# Fitting a minibinder to a methyltransferase surface

How can a small protein cover a surface that mixes exposed aromatic rings, charged side chains and a strand with backbone groups available for hydrogen bonding? It must shield the greasy parts from water without leaving buried polar groups unpaired. That is the problem posed by this target, a protein-L-isoaspartate O-methyltransferase family protein from Hyphomicrobiales.

Target sequence, possibly one domain of the protein: MTIDVSRNLNNGMPSFWARNFEHLDIARGDRVLQVGAGAGYYSAVLAEIVGSAGRVTAVKTDPMLASQAQANLVNWPQVDVISGDGRTVDVGELDVVIVFAGSTHPSRCWLDRLIEGGRLLMPLTDESWRGFLLRVIRRRNRFEASSIGAVSVYPCIGGRDDEAGKHLHAALEGLPPGKVPIRALHIGDLKPDDADNVWFQAAGFWLERAAVEGDAVPSK

Starting minibinder, 85 residues: SEDEQDELTFIFPGGTPEEQLEFLEVVLKNVKPTIRWYEREIRRLRRRARDEGEDNAEDLARAQRIRDRAIDDKNEIERELRRRR

Folding the sequences together gives this model.
């Protein structure tokens, strides 16, 4: 979908999010945390996917906007719009976290709440608000990570570190848009034995480098 | 993965006319590197086809489509910015 000019730009890009929701394998009955919800349109889409047995918790910082979004969602009682800090909210165990604003790092809270096989989708963006959609899947004590595609995303208040943004910009330079060579996300300090495996490091996490496809095996 | 979208996607959470203008200016800046990258890739693929006989017609067509779509996006953004002034 190309950018539709003028006032339709602010309605989002439904076909884009539909494709990205496919990458999250969202199922009926899933418990979803939505960070950065806008007016509630995507909350309703997520509610339709998870059905009446699922739950969508959408977080908005401004209490008045949260109340208005909740009122807009009267037809989807499985949606709960709360006010607060989406990076620290305590909503129990989650199947899916989806973030609609550009950050330089994930929240530890999001990762800690994912169940086995749980998925996070978040824009990881540089100082110019450009970057990629990071997908993370929890596997026991590890997090698999991959890039879904290139994005430009309005920034997340509280989710940006200026130095991390600059370092991410440099790490992305020269790469095909949205083609980031990562395989895993790690929380905590970088150990010396892992230094050669780092693609990007910031704010208490690091992304492990994957082999570039052309470097791994000469194939036919 | 090869099945993923390569194109720069714009995510705007809604907002006031002033916020929309700010986002349009950011998107305009961000689409240009994508155009430049694919222009280089198109030149690379053409050179390899010409000089080394590489069969890369499908890759070339894909790169051209992505570049052309990014140019269309840039032009639409520029037109919208002019309209708001």
């Amino acid at each position: 979908m190309t950018i539709d000019v003028s006032r339709n730009l602010n309605n989002g890009m439904p076909s884009f999010w539909a494709r990205n929701f496919e990458h999250l394998d969202i199922a009926r009955g899933d418990r979803v945390l939505q960070v950065g919800a806008g007016a509630g349109y995507y909350s309703a889409v997520l509610a339709e996917i998870v059905g009446s047995a699922g739950r969508v918790t959408a977080v908005k910082t401004d209490p008045m906007l949260a109340s208005q979004a909740q009122a807009n969602l009267v037809n989807w009682p499985q949606v709960d719009v709360i006010s607060g800090d989406g990076r620290t909210v305590d909503v129990g165990e989650l199947d899916v976290v989806i973030v609609f604003a550009g950050s330089t790092h994930p929240s530890r809270c999001w990762l800690d709440r994912l169940i086995e096989g749980g998925r996070l989708l978040m824009p990881l963006t540089d100082e110019s608000w450009r970057g990629f959609l990071l997908r993370v899947i929890r596997r026991r004590n590890r997090f698999e990570a991959s890039s879904i595609g290139a994005v430009s995303v309005y920034p997340c208040i509280g989710g940006r570190d200026d130095e991390a943004g600059k370092h991410l910009h440099a790490a992305l330079e020269g790469l095909p848009p949205g083609k980031v060579p990562i395989r895993a996300l790690h929380i905590g300090d970088l150990k010396p034995d892992d230094a050669d495996n780092v693609w990007f490091q910031a704010a208490g996490f690091w992304l492990e480098r994957a082999a570039v496809e052309g470097d791994a095996v000469p194939s036919k | 993965s090869e099945d993923e979208q390569d194109e720069l996607t714009f995510i705007f959470p809604g907002g006031t006319p002033e916020e929309q203008l700010e986002f349009l200016e950011v998107v305009l800046k961000n689409v240009k590197p994508t155009i430049r990258w694919y222009e280089r890739e198109i030149r690379r693929l053409r050179r390899r086809a010409r000089d080394e006989g590489e069969d890369n017609a499908e890759d070339l067509a894909r790169a051209q489509r992505i570049r052309d779509r990014a140019i269309d996006d840039k032009n639409e953004i520029e037109r919208e910015l002019r309209r708001r002034r």

All structures and outcomes here are computed predictions, untested by experiment. Each step makes substitutions in the reference, the best binder so far, beginning with the starting design.

## The edges and the paired strand

Problem: What happens with E4D and E22K?

Solution: The modelled interface deteriorates sharply. The binder's Glu4 has no steady partner, while its Glu22 rests against target Trp129. The variant cannot be placed reliably, so the charge reversal beside that ring is only a suspect.

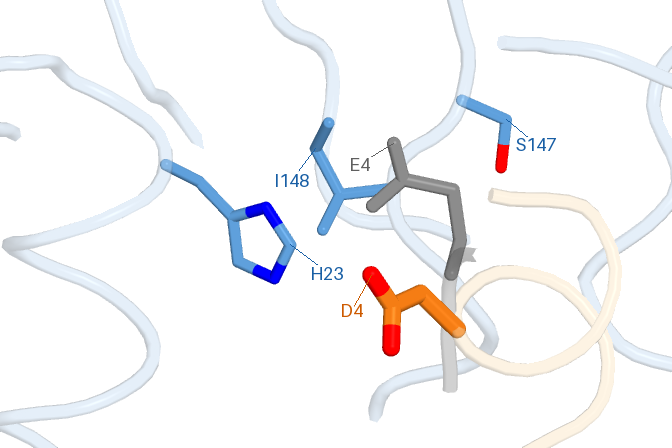
E4D near target His23, Ser147 and Ile148, with the old side chain gray, the new one orange and target residues blue. These views use one predicted model apiece and draw its polar contacts as dashes; some don't hold up in repeat predictions, and the text doesn't count them.

Problem: How does the design fare with S1Y and T34L?

Solution: It is expected to be a weaker binder. Binder Ser1 makes no lasting contact, but Thr34, in the binder's second helix, hydrogen-bonds to target Arg130 and touches target Pro177. Leucine may be too bulky or greasy there, though its position is unresolved.

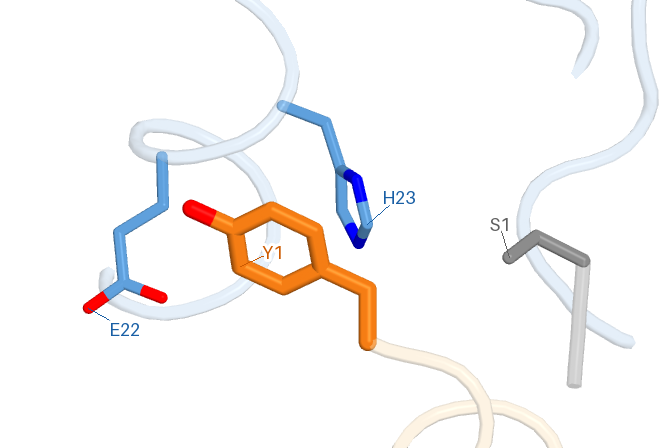
S1Y overlaid on the reference pose, near target Glu22 and His23.

Problem: What follows from I11N with W37L?

Solution: A much weaker binder is expected. The binder's Ile11 pairs its backbone with target Ser152 and Tyr154 and sets its side chain against target Phe16, Trp17 and Val153. Binder Trp37 covers target Leu175, Pro176 and Pro177. No dependable complex emerges; polar asparagine and smaller leucine could each undermine a hydrophobic patch.

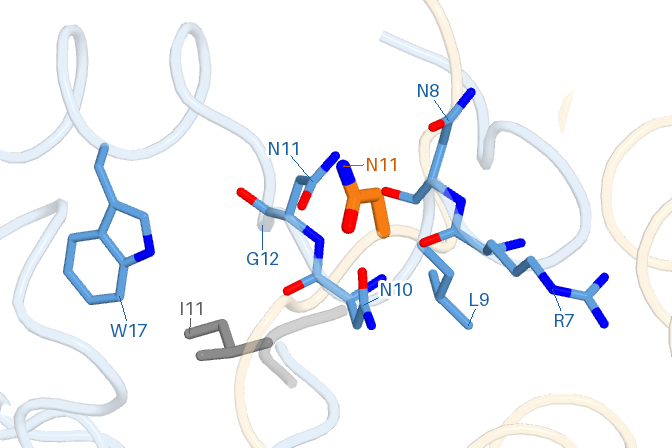
I11N on the reference pose, with target residues including Leu9, Asn10 and Trp17.

Problem: What do Q5I and Y38F do?

Solution: They cause a large deterioration in the modelled interface. Binder Gln5 lies against target Arg19, and binder Tyr38 against target Pro177. Both substitutions remove polar groups, but with the variant's placement uncertain, the contacts leave the loss unexplained.

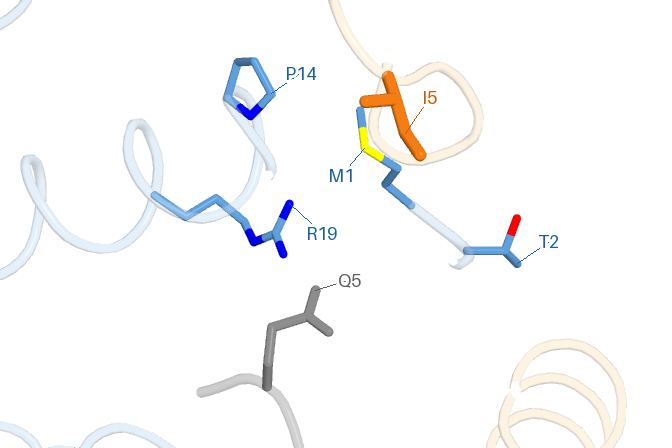
Q5I superimposed on the reference pose, near target Met1, Thr2, Pro14 and Arg19.

Problem: How do Q20E and V26A compare with the reference?

Solution: The modelled interface deteriorates. Binder Gln20 only grazes target Asn10, whereas binder Val26 sits against target Trp129. Alanine plausibly covers too little of that ring, although the new contacts are unknown.

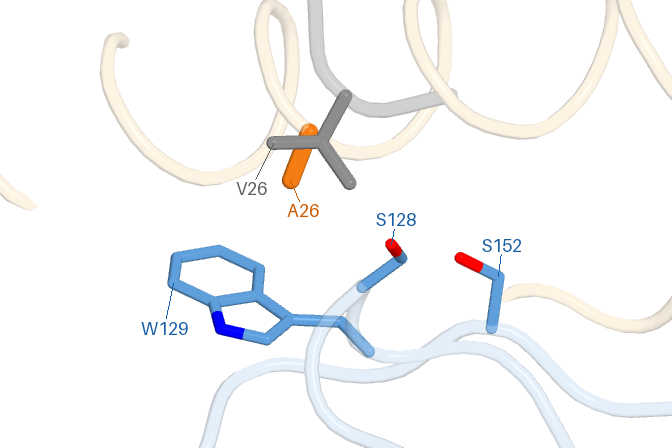
V26A beside target Ser128, Trp129 and Ser152.

Problem: What comes of adding tryptophans through E4W and E7W?

Solution: The variant is expected to be a far weaker binder. Binder Glu4 has no steady contact and binder Glu7 merely brushes target Ala150, so lost contacts explain little. Added bulk or reduced negative charge may be why no clear binding arrangement appears.

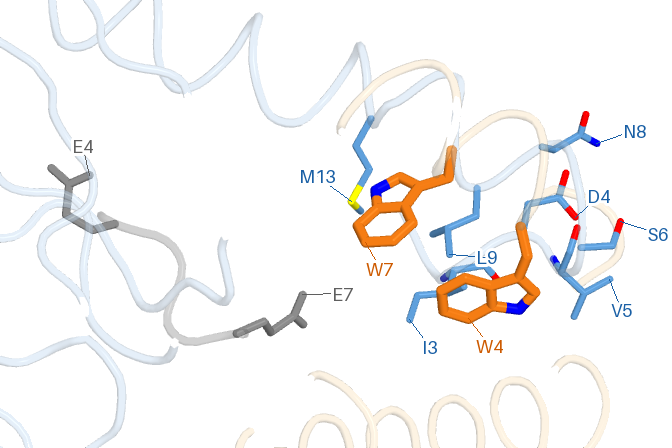
E4W and E7W on the reference pose, with target residues including Ile3, Val5, Leu9 and Met13.

## The strand and the third helix

Problem: What is the effect of T9G, E76M and R79W?

Solution: The modelled interface deteriorates badly. Binder Thr9 touches target Phe16 and makes backbone hydrogen bonds with target Ala150 and Ser152. Binder Glu76 meets target Val5, while binder Arg79 has no regular partner. Flexible glycine might loosen the strand, but there is no trustworthy pose to check.

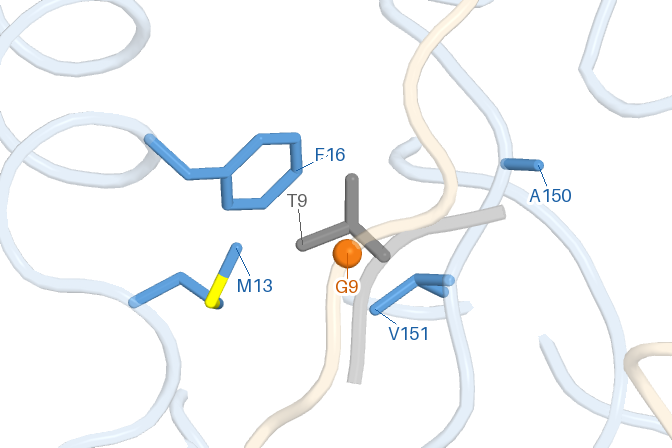
T9G near target Met13, Phe16, Ala150 and Val151.

Problem: Where do Q20S, D73T and E80K lead?

Solution: This step is expected to give a much weaker binder. In the reference, binder Gln20 skims target Asn10, and the binder's Asp73 and Glu80 meet target Ile3 and Ser6, respectively. The third helix becomes more positive, which may matter, but the variant's contacts remain undetermined.

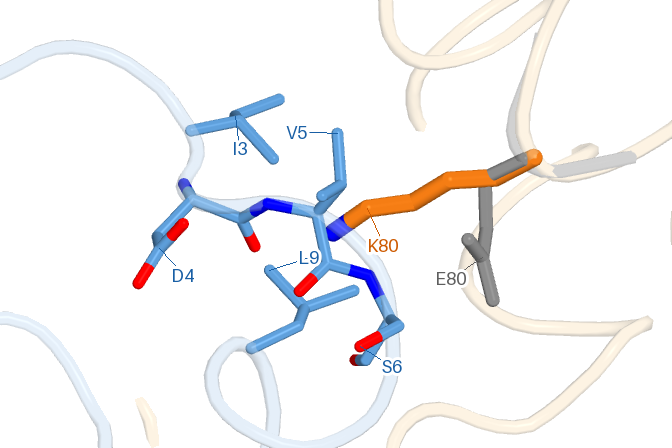
E80K overlaid on the reference pose, with target residues including Ile3, Val5 and Ser6.

Problem: What about Q5E together with R84L?

Solution: A weaker binder is expected. Binder Gln5 leans on target Arg19, and binder Arg84 hardly reaches target Ser6. Glutamate could in principle pair with the target arginine, yet no reliable complex forms in the model, and the contacts do not say why.

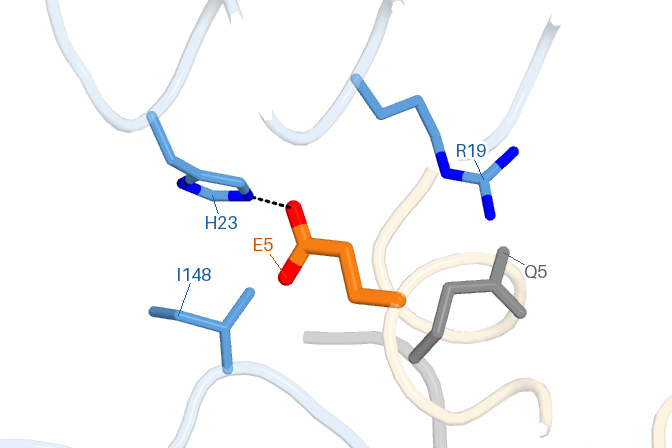
Q5E near target Arg19, His23 and Ile148.

Problem: How does the interface respond to F12Y and R83V?

Solution: In the model, it deteriorates. Phe12, just past the binder's strand, lies against target Tyr154; binder Arg83 has no persistent contact. Tyrosine's hydroxyl may be awkward to accommodate, though the variant has no settled placement.

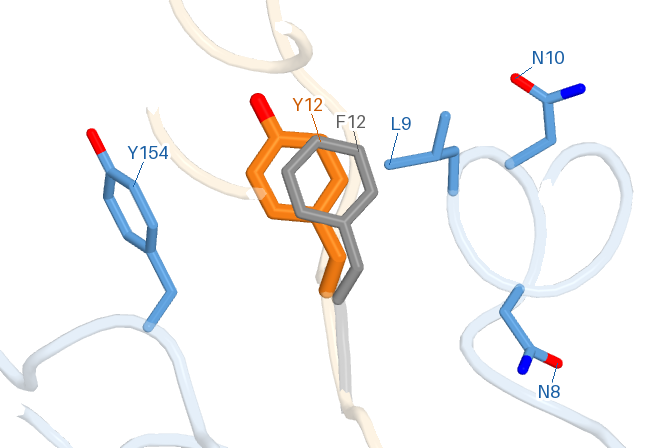
F12Y beside target Asn8, Leu9, Asn10 and Tyr154.

Problem: What results from L24G, R69V and D73A?

Solution: The design is expected to be a much weaker binder. Binder Leu24 meets target Leu9, binder Asp73 meets target Ile3, and binder Arg69 just reaches target Met1. The new arrangement is uncertain, but all these side chains shrink, and glycine may also destabilize the second helix.

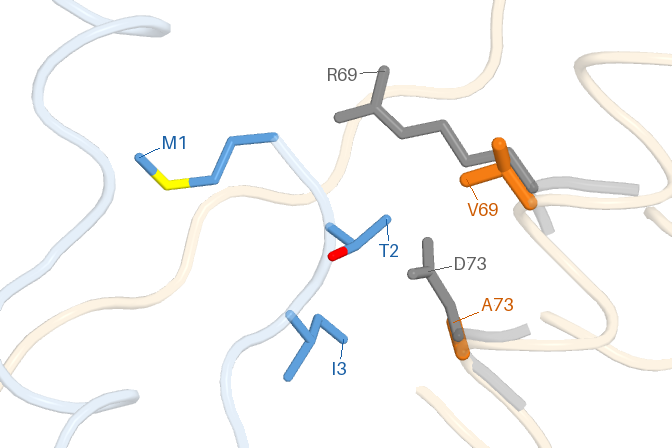
R69V and D73A on the reference pose, near target Met1, Thr2 and Ile3.

## The second helix and nearby loops

Problem: With the starting design still the reference, what do E7L and P33V bring?

Solution: The modelled interface improves greatly, and this variant becomes the reference. Binder Leu7 brushes target Ala150, as glutamate does before it. Binder Val33 settles against target Arg130, which proline only grazes, and binder Phe12 gains contact with target Leu9. Replacing proline also restores a backbone NH and may steady the helix, though neither substitution is tested alone.

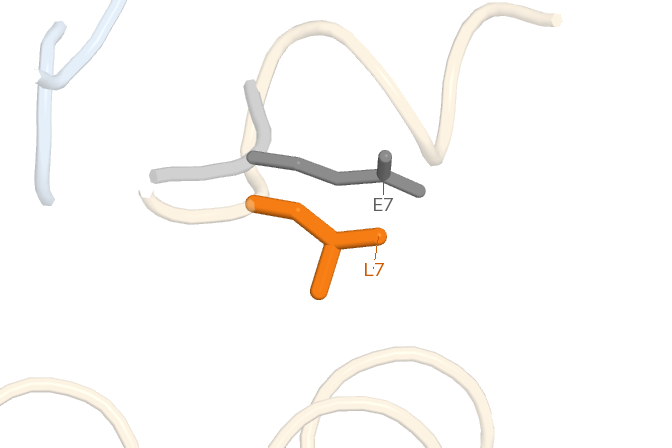
E7L, with no target residue near enough to be drawn.

Problem: On this reference, how do V26N and E76R fare?

Solution: A far weaker binder is expected. Binder Asn26 still touches target Trp129, and binder Arg76 trades a faint contact with target Val5 for a fuller one with target Thr2. A polar amide may suit the ring less well than valine does, and the charge reversal could contribute too.

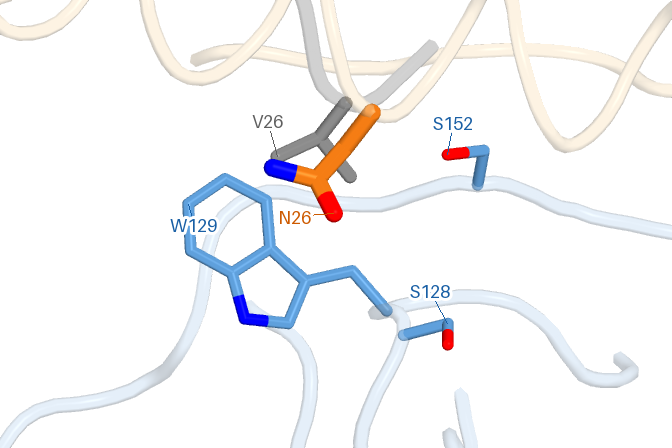
V26N beside target Ser128, Trp129 and Ser152.

Problem: What changes with F23A and D73L?

Solution: The modelled interface deteriorates steeply. Binder Phe23 spans target Leu9, Trp129, Ser152, Val153 and Tyr154; alanine keeps only Trp129. Binder Leu73 reaches target Ile3, whereas aspartate has no steady contact in this reference. The binder shifts, its Asp6 switching salt bridges from target Lys179 to target Arg19 and its Leu8 leaving target Ala150 and Val151. This suggests that the ring helps hold the binder in position.

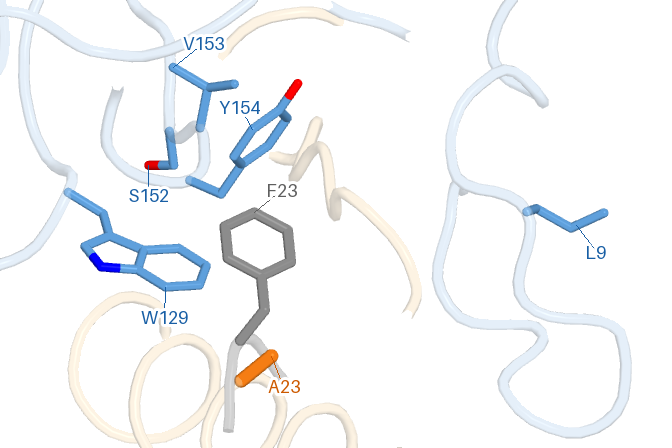
F23A among target Leu9, Trp129, Ser152, Val153 and Tyr154.

Problem: What is the outcome of F12N and W37Y?

Solution: The variant is expected to be a much weaker binder. Binder Phe12 contacts target Leu9 and Tyr154. Binder Trp37 covers target Leu175 through Pro177 and hydrogen-bonds to the backbone of target Gly174 and Leu175. The smaller replacements probably cannot reproduce these interactions, and no convincing complex appears.

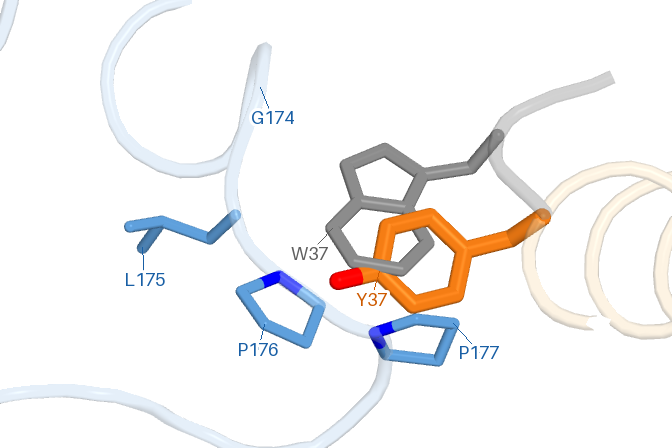
W37Y beside target Gly174, Leu175, Pro176 and Pro177.

Problem: How do F23L, D72T and I77E play out?

Solution: The modelled interface deteriorates severely. Binder Asp72 and Ile77 have no steady target partners, while binder Phe23 fills the patch around target Val153 and Tyr154. The variant's placement is unclear: leucine may fill that patch poorly, or glutamate may disturb the binder's own packing.

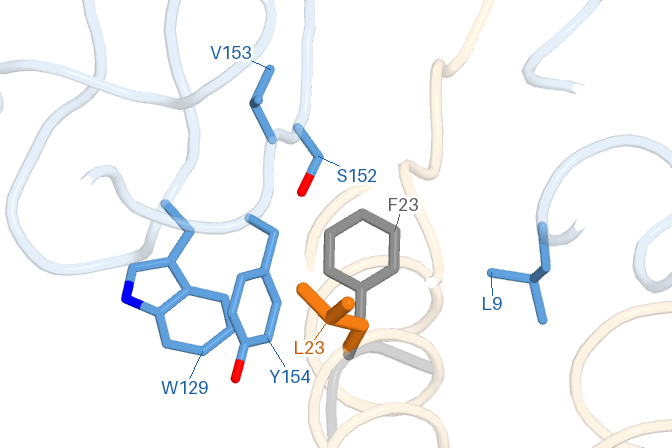
F23L on the reference pose, among target Leu9, Trp129, Ser152, Val153 and Tyr154.

Problem: What do V27A, T34S and R84L produce?

Solution: The design is expected to be a stronger binder and becomes the reference. Binder Ala27, like valine, skims target Ser152, and binder position 84 stays without a steady contact. Binder Ser34 gives up the hydrogen bond to target Arg130 and only grazes target Pro177. Binder Glu4 gains target Arg19, but binder Phe12 loses target Leu9, and binder Phe23 loses target Trp129 and Ser152. These contacts do not explain the gain.

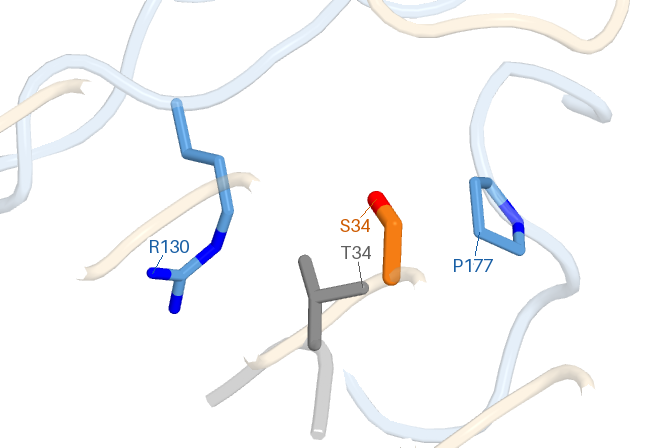
T34S beside target Arg130 and Pro177.

## The whole interface

The best design carries E7L, V27A, P33V, T34S and R84L, and is expected to be a much stronger binder than the start.

Its sequence: SEDEQDLLTFIFPGGTPEEQLEFLEVALKNVKVSIRWYEREIRRLRRRARDEGEDNAEDLARAQRIRDRAIDDKNEIERELRRLR

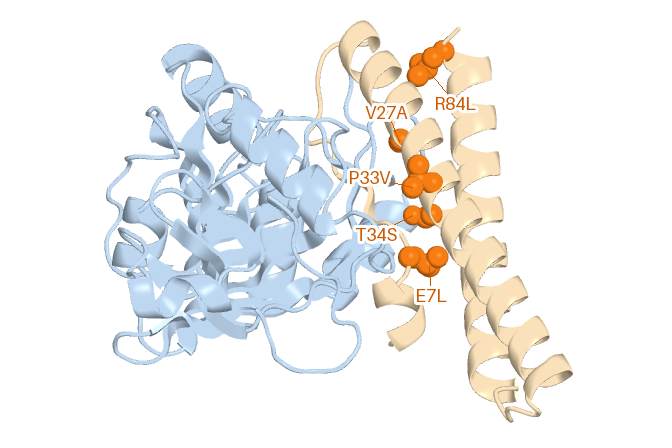
The final complex, with the target pale blue, the binder pale orange and side chains that differ from the start as orange spheres.

The predictions favor a binder strand whose Thr9 and Ile11 pair with the backbone of target Ala150, Ser152 and Tyr154, with a hydrophobic side chain at position 11. Around it, they favor phenylalanines at binder positions 12 and 23 against target Tyr154, valine at 26 against target Trp129, and tryptophan at 37 over target Leu175 through Pro177. Near target Arg130, the preferred binder has valine instead of proline at 33 and a small polar residue at 34. It retains hydrogen bonds from its Asn30 and a salt bridge from its Asp6 to target Lys179, though neither position is varied.

Because the substitutions come in groups, each preference is an inference. On that footing, the predictions argue against shrinking the binder's hydrophobic contact residues or making them polar, putting glycine in its strand or second helix, and reversing the charge of its Glu22, Glu76 or Glu80.